Interviewer: The target is the divalent-cation tolerance protein CutA from a Saprospiraceae bacterium: MEVLLIYVTCPSREVAESLGKAVVEQRLAACYNAWQIQSFYWWENATNQEDEWVILLKTRPELESPIESVLLASHPYEVPCILRWSAKVNQDYGEWIYRETKPGN

The starting design is an antibody Fv with a heavy chain (HC) and a light chain (LC), each numbered sequentially: VH: EVQLVESGGGLVQPGGSLRLSCAASGFSVSSYVMHWVRQAPGKGLEWVAYIRLSKSIIYYADSVKGRFTISADTSKNTAYLQMNSLRAEDTAVYYCARDRFHDFSRLRYFAYWGQGTLVTVSS VL: DIQMTQSPSSLSASVGDRVTITCRASQSIRYYLAWYQQKPGKAPKLLIYSVSSLQSGVPSRFSGSRSGTDFTLTISSLQPEDFATYYCQQSYDSTGLTFGQGTKVEIK

Co-folded model of the target and the binder:
């Protein structure tokens, strides 16, 4: 059974929680996980190192576009990282994800 | 090590002009939003202006619009505040400050501050 | 303009006390809130950004929280170096950044 994973980097815990809660409370995802990361990247011709936060959203594939719209409208970065990929999950977990993200649920 | 050093403060008469400088080290002024924040004697903090040099985006507080001009020079890694038509109420310690996050973030939090330069506007 | 109203304007406390300072925004500012500490004759120091994120080097006795448009700075056990003036600041309105009027924390 396949689900969609969406990975979003955020500047702080509060931003990550706000975005994750907004998506889940709208039934666009069944849940999110969050954790702190260290990031190293190029910006304006210089390298940078920062602590960031990630959310990992778990949802059904057809909700990709509505989730991206919510994230882009609310994310404080001009060009946020929004990575997505399909994953196989155990049957009962996938059924729960689809159940919690049903239209009108 | 991030450092900000203000200079150019002093005594000036009402209607006069003064130019403040903020020499930055440990980062490029083109990568972060730079701010000026002031504090009148015995009073609270007041944001004055900011510049996002990479996009040529500038904002001013209403209290200084039309009189103050913020700028920056990447070759000197320095931000400036040109203050014209000065008034008694412009008397304050002027701090320059750098944002916590790179200029691609809309979050504006003053993570690094200089030690300030005093501007006194008096007859 | 978004007004930030701090309370109390001053308080007296002893070392070891739990101290809370409140900041109310005149409208929703989401997570666009920071707290600063300032000692006499010194520049302000960022303590907390995005409501509850500690700036590097800030002791864990400092914490921030939000309930609607009310924001709280808490010092769990006041230390001698914590006697200072504290300011909240919003950046939700990128064209008009504003601070609260400040809260002075004094030795009882």
């Amino acid at each position: 059974m396949e689900v969609l994973l969406i990975y979003v980097t955020c500047p702080s815990r509060e931003v990550a929680e706000s975005l994750g809660k907004a998506v889940v409370e709208q039934r666009l995802a069944a849940c999110y996980n969050a954790w702190q990361i260290q990031s190293f990247y190029w910006w304006e011709n210089a390298t940078n190192q920062e602590d960031e936060w990630v959310i990992l959203l778990k949802t059904r594939p057809e909700l990709e576009s509505p989730i991206e719209s919510v994230l882009l409208a609310s994310h404080p970065y001009e060009v946020p990282c929004i990575l997505r990929w399909s994953a196989k999950v155990n049957q009962d977990y996938g059924e729960w994800i689809y159940r919690e993200t049903k239209p009108g649920n | 090590e991030v450092q900000l050093v203000e200079s150019g403060g002093g005594l000036v008469q009402p209607g006069g002009s003064l130019r403040l400088s903020c020499a930055a080290s440990g980062f490029s002024v083109s990568s972060y939003v730079m701010h000026w924040v002031r504090q009148a004697p015995g009073k609270g903090l007041e944001w004055v202006a900011y510049i996002r040099l990479s996009k040529s985006i500038i904002y001013y507080a209403d209290s200084v619009k039309g009189r103050f001009t913020i700028s920056a020079d990447t070759s000197k890694n320095t931000a400036y505040l040109q203050m014209n038509s000065l008034r008694a109420e412009d008397t304050a310690v002027y701090y320059c400050a750098r944002d916590r996050f790179h200029d691609f973030s809309r979050l504006r939090y003053f993570a690094y501050w200089g030690q300030g330069t005093l501007v006194t506007v008096s007859s | 303009d978004i007004q930030m109203t701090q309370s109390p304007s001053s308080l007296s406390a002893s070392v070891g006390d739990r101290v809370t300072i409140t900041c109310r925004a005149s409208q929703s500012i989401r997570y666009y809130l920071a707290w600063y500490q300032q000692k006499p004759g010194k520049a302000p120091k960022l303590l907390i950004y995005s409501v509850s994120s500690l700036q590097s080097g800030v002791p864990s006795r400092f914490s921030g929280s939000r309930s609607g448009t009310d924001f709280t700075l808490t010092i769990s056990s006041l230390q001698p170096e914590d006697f200072a003036t504290y300011y909240c600041q919003q950046s939700y309105d990128s064209t008009g950044l504003t601070f609260g009027q400040g809260t002075k924390v004094e030795i009882k």

How does it sit on the target?

Designer: The prediction cannot place it reliably, so no starting contact can be trusted. All the structures and binding outcomes here are computed, not measured.

Interviewer: The first mutant carries HC R100->Q, trading a positive charge in CDR-H3 for a neutral amide. What happens?

Designer: R100 has no known partner, and the substitution is predicted to diminish binding. The mutant also lacks a dependable pose, so contacts cannot say why.

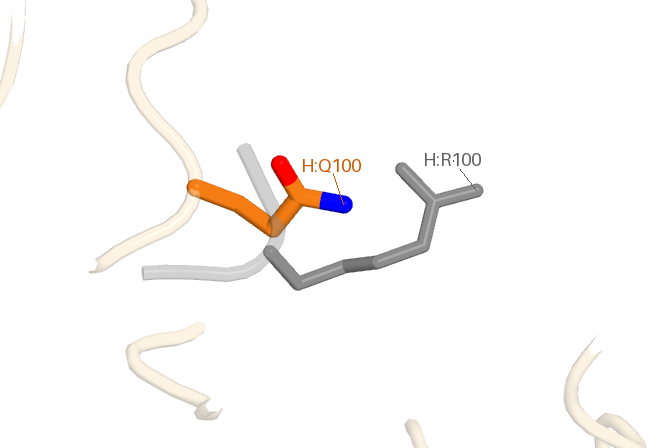
HC R100->Q with the old binder laid onto the new pose, the old side chain gray and the new one orange; target residues, blue in these close-ups, are too distant to appear. Only one of the repeated predictions is pictured each time, with dashes for its possible hydrogen bonds; the text counts only contacts that most of the models share.

Interviewer: What about LC V51->K in CDR-L2?

Designer: A small hydrophobic residue with no established contact becomes long and charged. Predicted binding diminishes, and the antibody's placement remains uncertain.

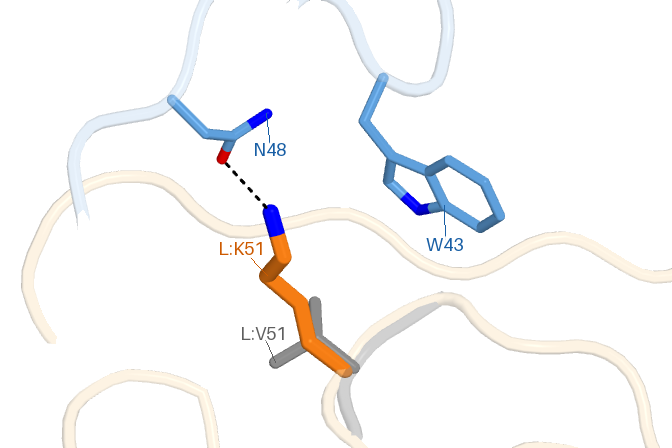
LC V51->K near target W43 and N48, with the old binder laid onto the new pose.

Interviewer: And HC F104->L, in CDR-H3?

Designer: That replaces an aromatic ring, whose partners are unknown, with a smaller branched side chain. It is predicted to diminish binding. The ring may matter, but neither structure is reliable enough to show how.

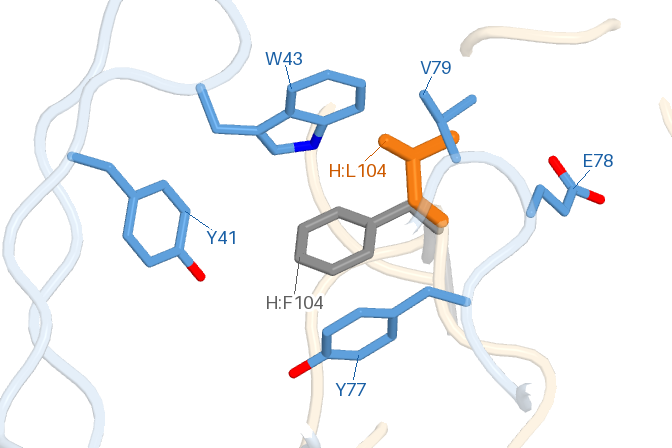
HC F104->L with target Y41, W43, Y77, E78 and V79.

Interviewer: LC S53->T adds a methyl group in CDR-L2. How does that fare?

Designer: The serine has no assignable contact. Threonine is expected to diminish binding, again without a settled pose to explain it.

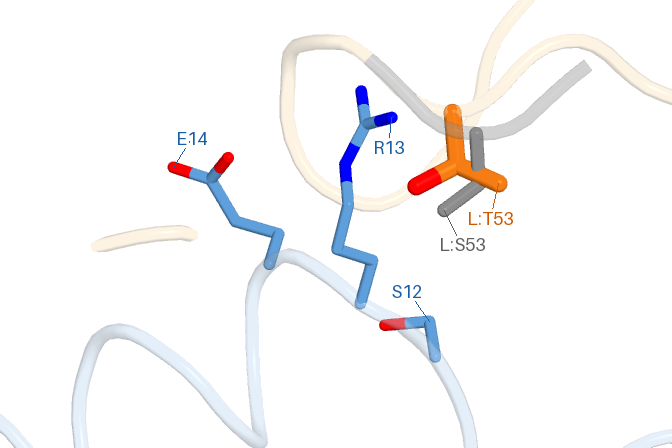
LC S53->T with target S12, R13 and E14.

Interviewer: What does HC S31->K do in CDR-H1?

Designer: It puts a flexible positive side chain in place of a serine whose surroundings are unresolved. Computed binding diminishes, and no trustworthy interface emerges.

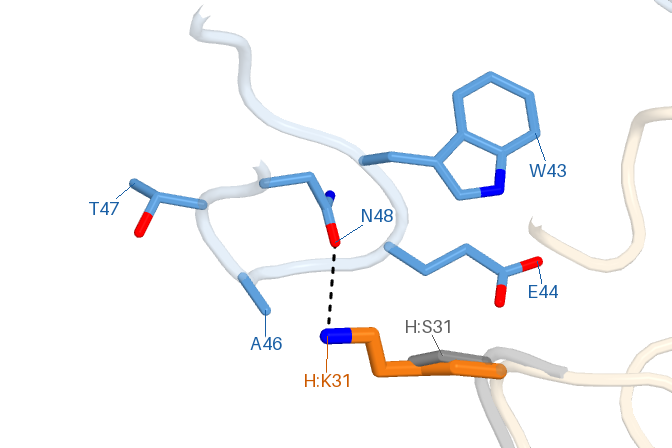
HC S31->K with target W43, E44, A46, T47 and N48.

Interviewer: Suppose HC R100->Y and HC L107->Y in CDR-H3 come together with LC V51->D?

Designer: None of the old residues has a defined partner. The combination is predicted to diminish binding. Its pose is doubtful too, and no single substitution can be blamed.

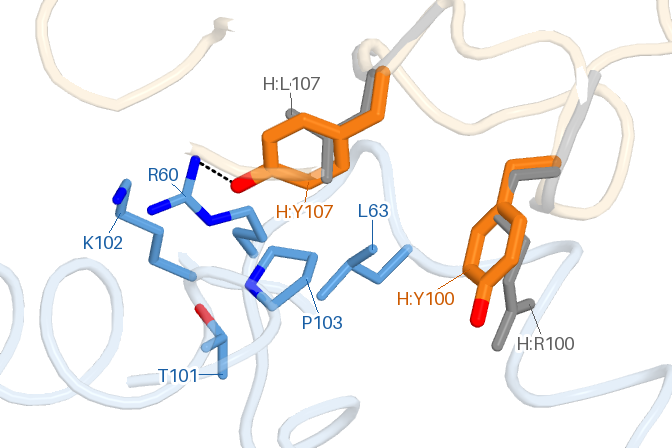
HC L107->Y and HC R100->Y near target R60, L63, T101, K102 and P103, with the old binder laid onto the new pose.

Interviewer: How about LC Y32->S in CDR-L1?

Designer: This keeps a hydroxyl but removes the ring, whose contacts are unknown. The prediction is diminished binding, with no clear placement to suggest a cause. The starting design is still the parent sequence.

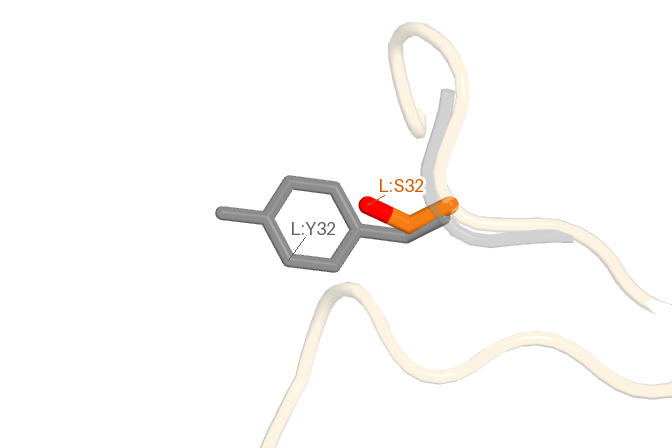
LC Y32->S, with no target residue close enough to draw.

Interviewer: Next is LC S50->T, in CDR-L2. What follows?

Designer: S50 has no identifiable partner either. The substitution is predicted to boost binding, and this mutant becomes the parent sequence. A credible pose now appears, with T50 hydrogen-bonding to target S12 and resting against it. Threonine keeps the hydroxyl and adds a methyl, which plausibly steadies the fit beside the start of a target helix.

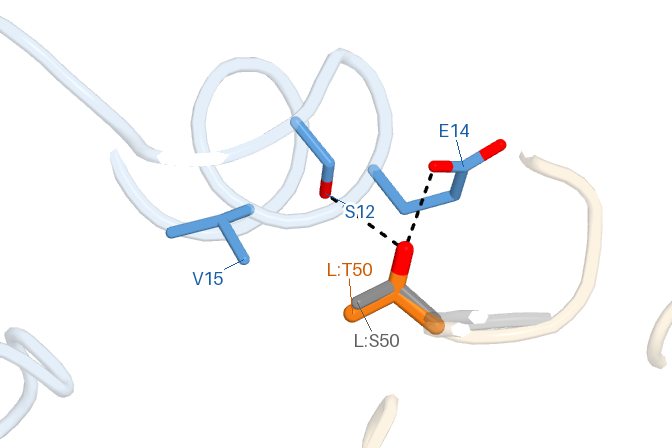
LC S50->T with target S12, E14 and V15.

Interviewer: What does the same exchange do at LC S52->T?

Designer: S52, also in CDR-L2, hydrogen-bonds to target R13 and E14 on that helix. Predicted binding is essentially unchanged, so the parent sequence keeps serine. T52 only grazes E14, which suggests those hydrogen bonds are not decisive.

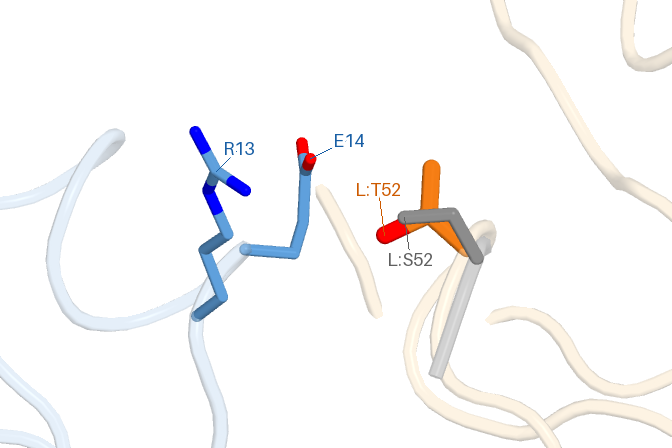
LC S52->T with target R13 and E14.

Interviewer: LC Y31->F removes a hydroxyl in CDR-L1. What is the tyrosine touching?

Designer: It lies against target E14, V15, S18 and P76, and hydrogen-bonds to the backbone of S74. Phenylalanine is predicted to boost binding and is carried forward. F31 keeps the contacts with V15, S18 and P76, while losing the hydrogen bond and the E14 contact. Valine and proline offer a nonpolar surface, so the ring probably does the useful work, and the hydroxyl may not repay the cost of shedding its water.

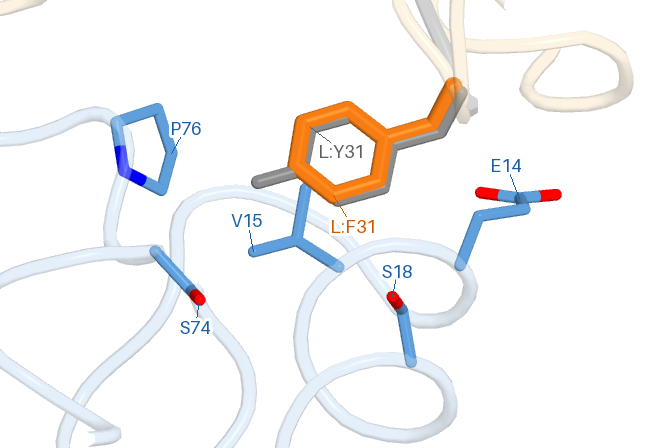
LC Y31->F with target E14, V15, S18, S74 and P76.

Interviewer: Now take HC F101->Y, HC D103->N and LC S52->F together. What are those positions doing?

Designer: In CDR-H3, F101 rests on target P11, while D103 hydrogen-bonds to target W43 and sits near the like-charged E44. LC S52 hydrogen-bonds to target E14. This mutant is predicted to diminish binding sharply and is dropped.

Locally, much looks favorable. Y101 keeps the P11 contact and adds a hydrogen bond to its backbone, N103 bonds to both W43 and E44, and HC S54 gains a bond to E44. However, F52 only leans on E14, HC S31 loses touch with E44, and HC R106 loses touch with target E78. The bulkier residues may shift the fit, but the contacts neither account for so large a loss nor single out a cause.

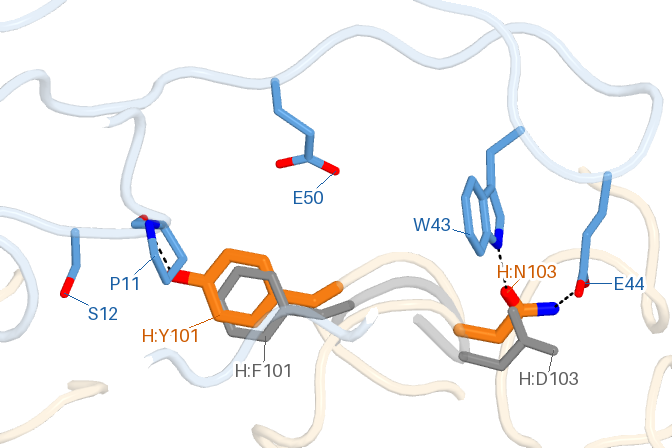
HC D103->N and HC F101->Y with target P11, S12, W43, E44 and E50.

Interviewer: What about the reversion LC T50->S?

Designer: In the current parent sequence, T50 hydrogen-bonds to target S12 and E14 and nestles against V15. Going back is predicted to diminish binding, so threonine stays. Serine keeps the S12 bond but merely touches E14 and loses V15. Both directions of this exchange favor threonine, probably because its methyl adds packing and helps orient the hydroxyl.

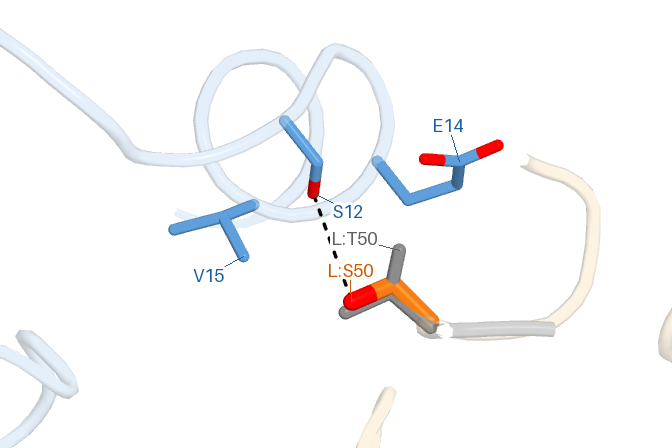
LC T50->S with target S12, E14 and V15.

Interviewer: Another mutant combines HC S31->R, HC H102->P and LC V51->Y. Where does it start from?

Designer: HC S31 touches target E44. H102, in CDR-H3, hydrogen-bonds to target Y41 and N48 and lies against them and W43, all strand residues. LC V51 has no consistent contact. Together the substitutions are predicted to boost binding, and all enter the parent sequence.

R31 hydrogen-bonds to the W43 backbone and to N48, and extends along E44 and A46. P102 only brushes the histidine's former partners, while Y51 reaches target E14. Proline might stiffen the loop and tyrosine might add useful surface, but this mutant alone cannot divide the credit.

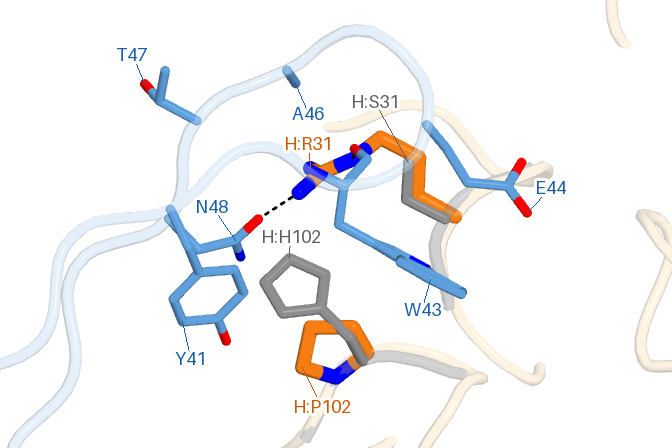
HC S31->R and HC H102->P with target Y41, W43, E44, A46, T47 and N48.

Interviewer: And if HC R31->S undoes just one of them?

Designer: That removes the arginine spanning target W43, E44, A46 and N48. Predicted binding stays about the same, and the parent sequence retains R31. Serine hardly reaches W43 and E44, so the arginine's contacts appear dispensable. The earlier gain more likely comes from HC P102, LC Y51 or both.

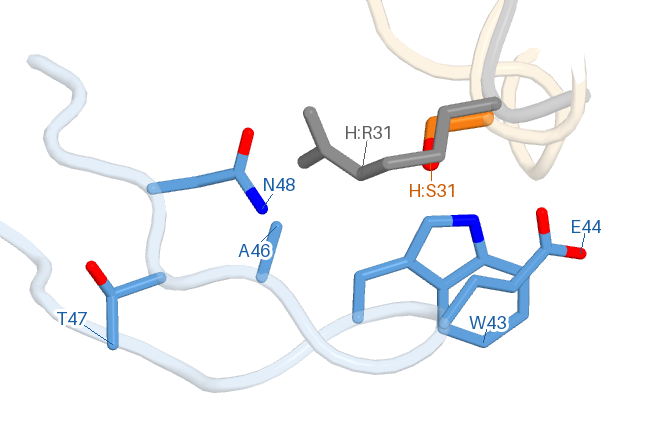
HC R31->S with target W43, E44, A46, T47 and N48.

Interviewer: What about LC T95->S in CDR-L3?

Designer: T95 makes no lasting contact with the target. The substitution leaves predicted binding much as it is and is not kept. Serine finds no steady partner either, so the methyl seems to matter little here.

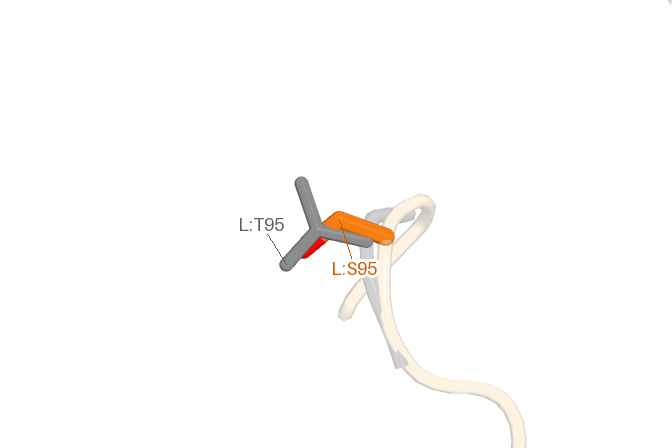
LC T95->S, with no target residue close enough to draw.

Interviewer: Which design comes out best overall?

Designer: The one carrying HC S31->R and H102->P with LC Y31->F, S50->T and V51->Y. It is predicted to bind far better than the start, though confidence in its interface is only moderate. Its sequence is: VH: EVQLVESGGGLVQPGGSLRLSCAASGFSVSRYVMHWVRQAPGKGLEWVAYIRLSKSIIYYADSVKGRFTISADTSKNTAYLQMNSLRAEDTAVYYCARDRFPDFSRLRYFAYWGQGTLVTVSS VL: DIQMTQSPSSLSASVGDRVTITCRASQSIRFYLAWYQQKPGKAPKLLIYTYSSLQSGVPSRFSGSRSGTDFTLTISSLQPEDFATYYCQQSYDSTGLTFGQGTKVEIK

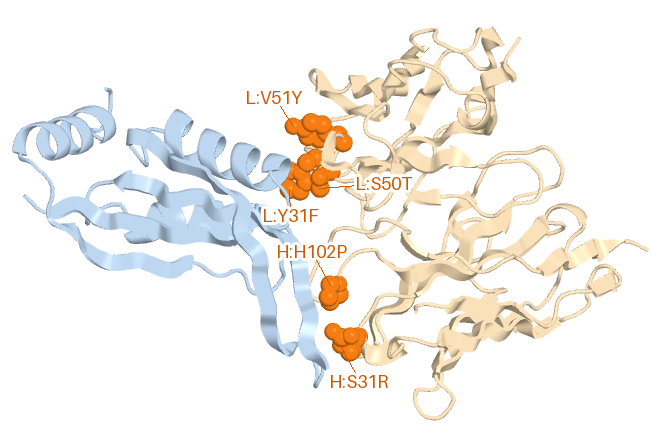
The whole final complex, with the target pale blue, the binder pale orange and side chains that differ from the start shown as orange spheres.

Interviewer: So what does this target want from a binder?

Designer: On the target's helix side, the predictions most clearly favor threonine at LC 50, offering a hydroxyl and a methyl around target S12, E14 and V15, and a plain aromatic ring at LC 31, over target V15, S18 and P76. LC Y51, S52 and S53 gather around target E14, while LC R30 bonds to the backbone of target S74.

CDR-H3 carries much of the remaining modelled interface. The aromatic HC F104 lies against target Y41, W43 and Y77 and pairs its backbone with that of E78. The hydrophobic HC F101 and L107 cover target P11, with L107 also reaching P76. HC R106 bonds to the backbone of target H75 to Y77, and HC R100 forms a salt bridge with target E50, as does R52 in CDR-H2 with target E78. These roles are read from the final pose, although the earlier losses on replacing R100 and F104 agree with them.

The predictions also favor keeping HC P102 and LC Y51 together, and accept either serine or arginine at HC 31. They argue against serine at LC 50, tyrosine at LC 31, and the combination of HC Y101, HC N103 and LC F52. Extra hydrogen bonds alone are a poor guide here, and the best-supported gains come from small changes that appear to suit the target's nonpolar patches.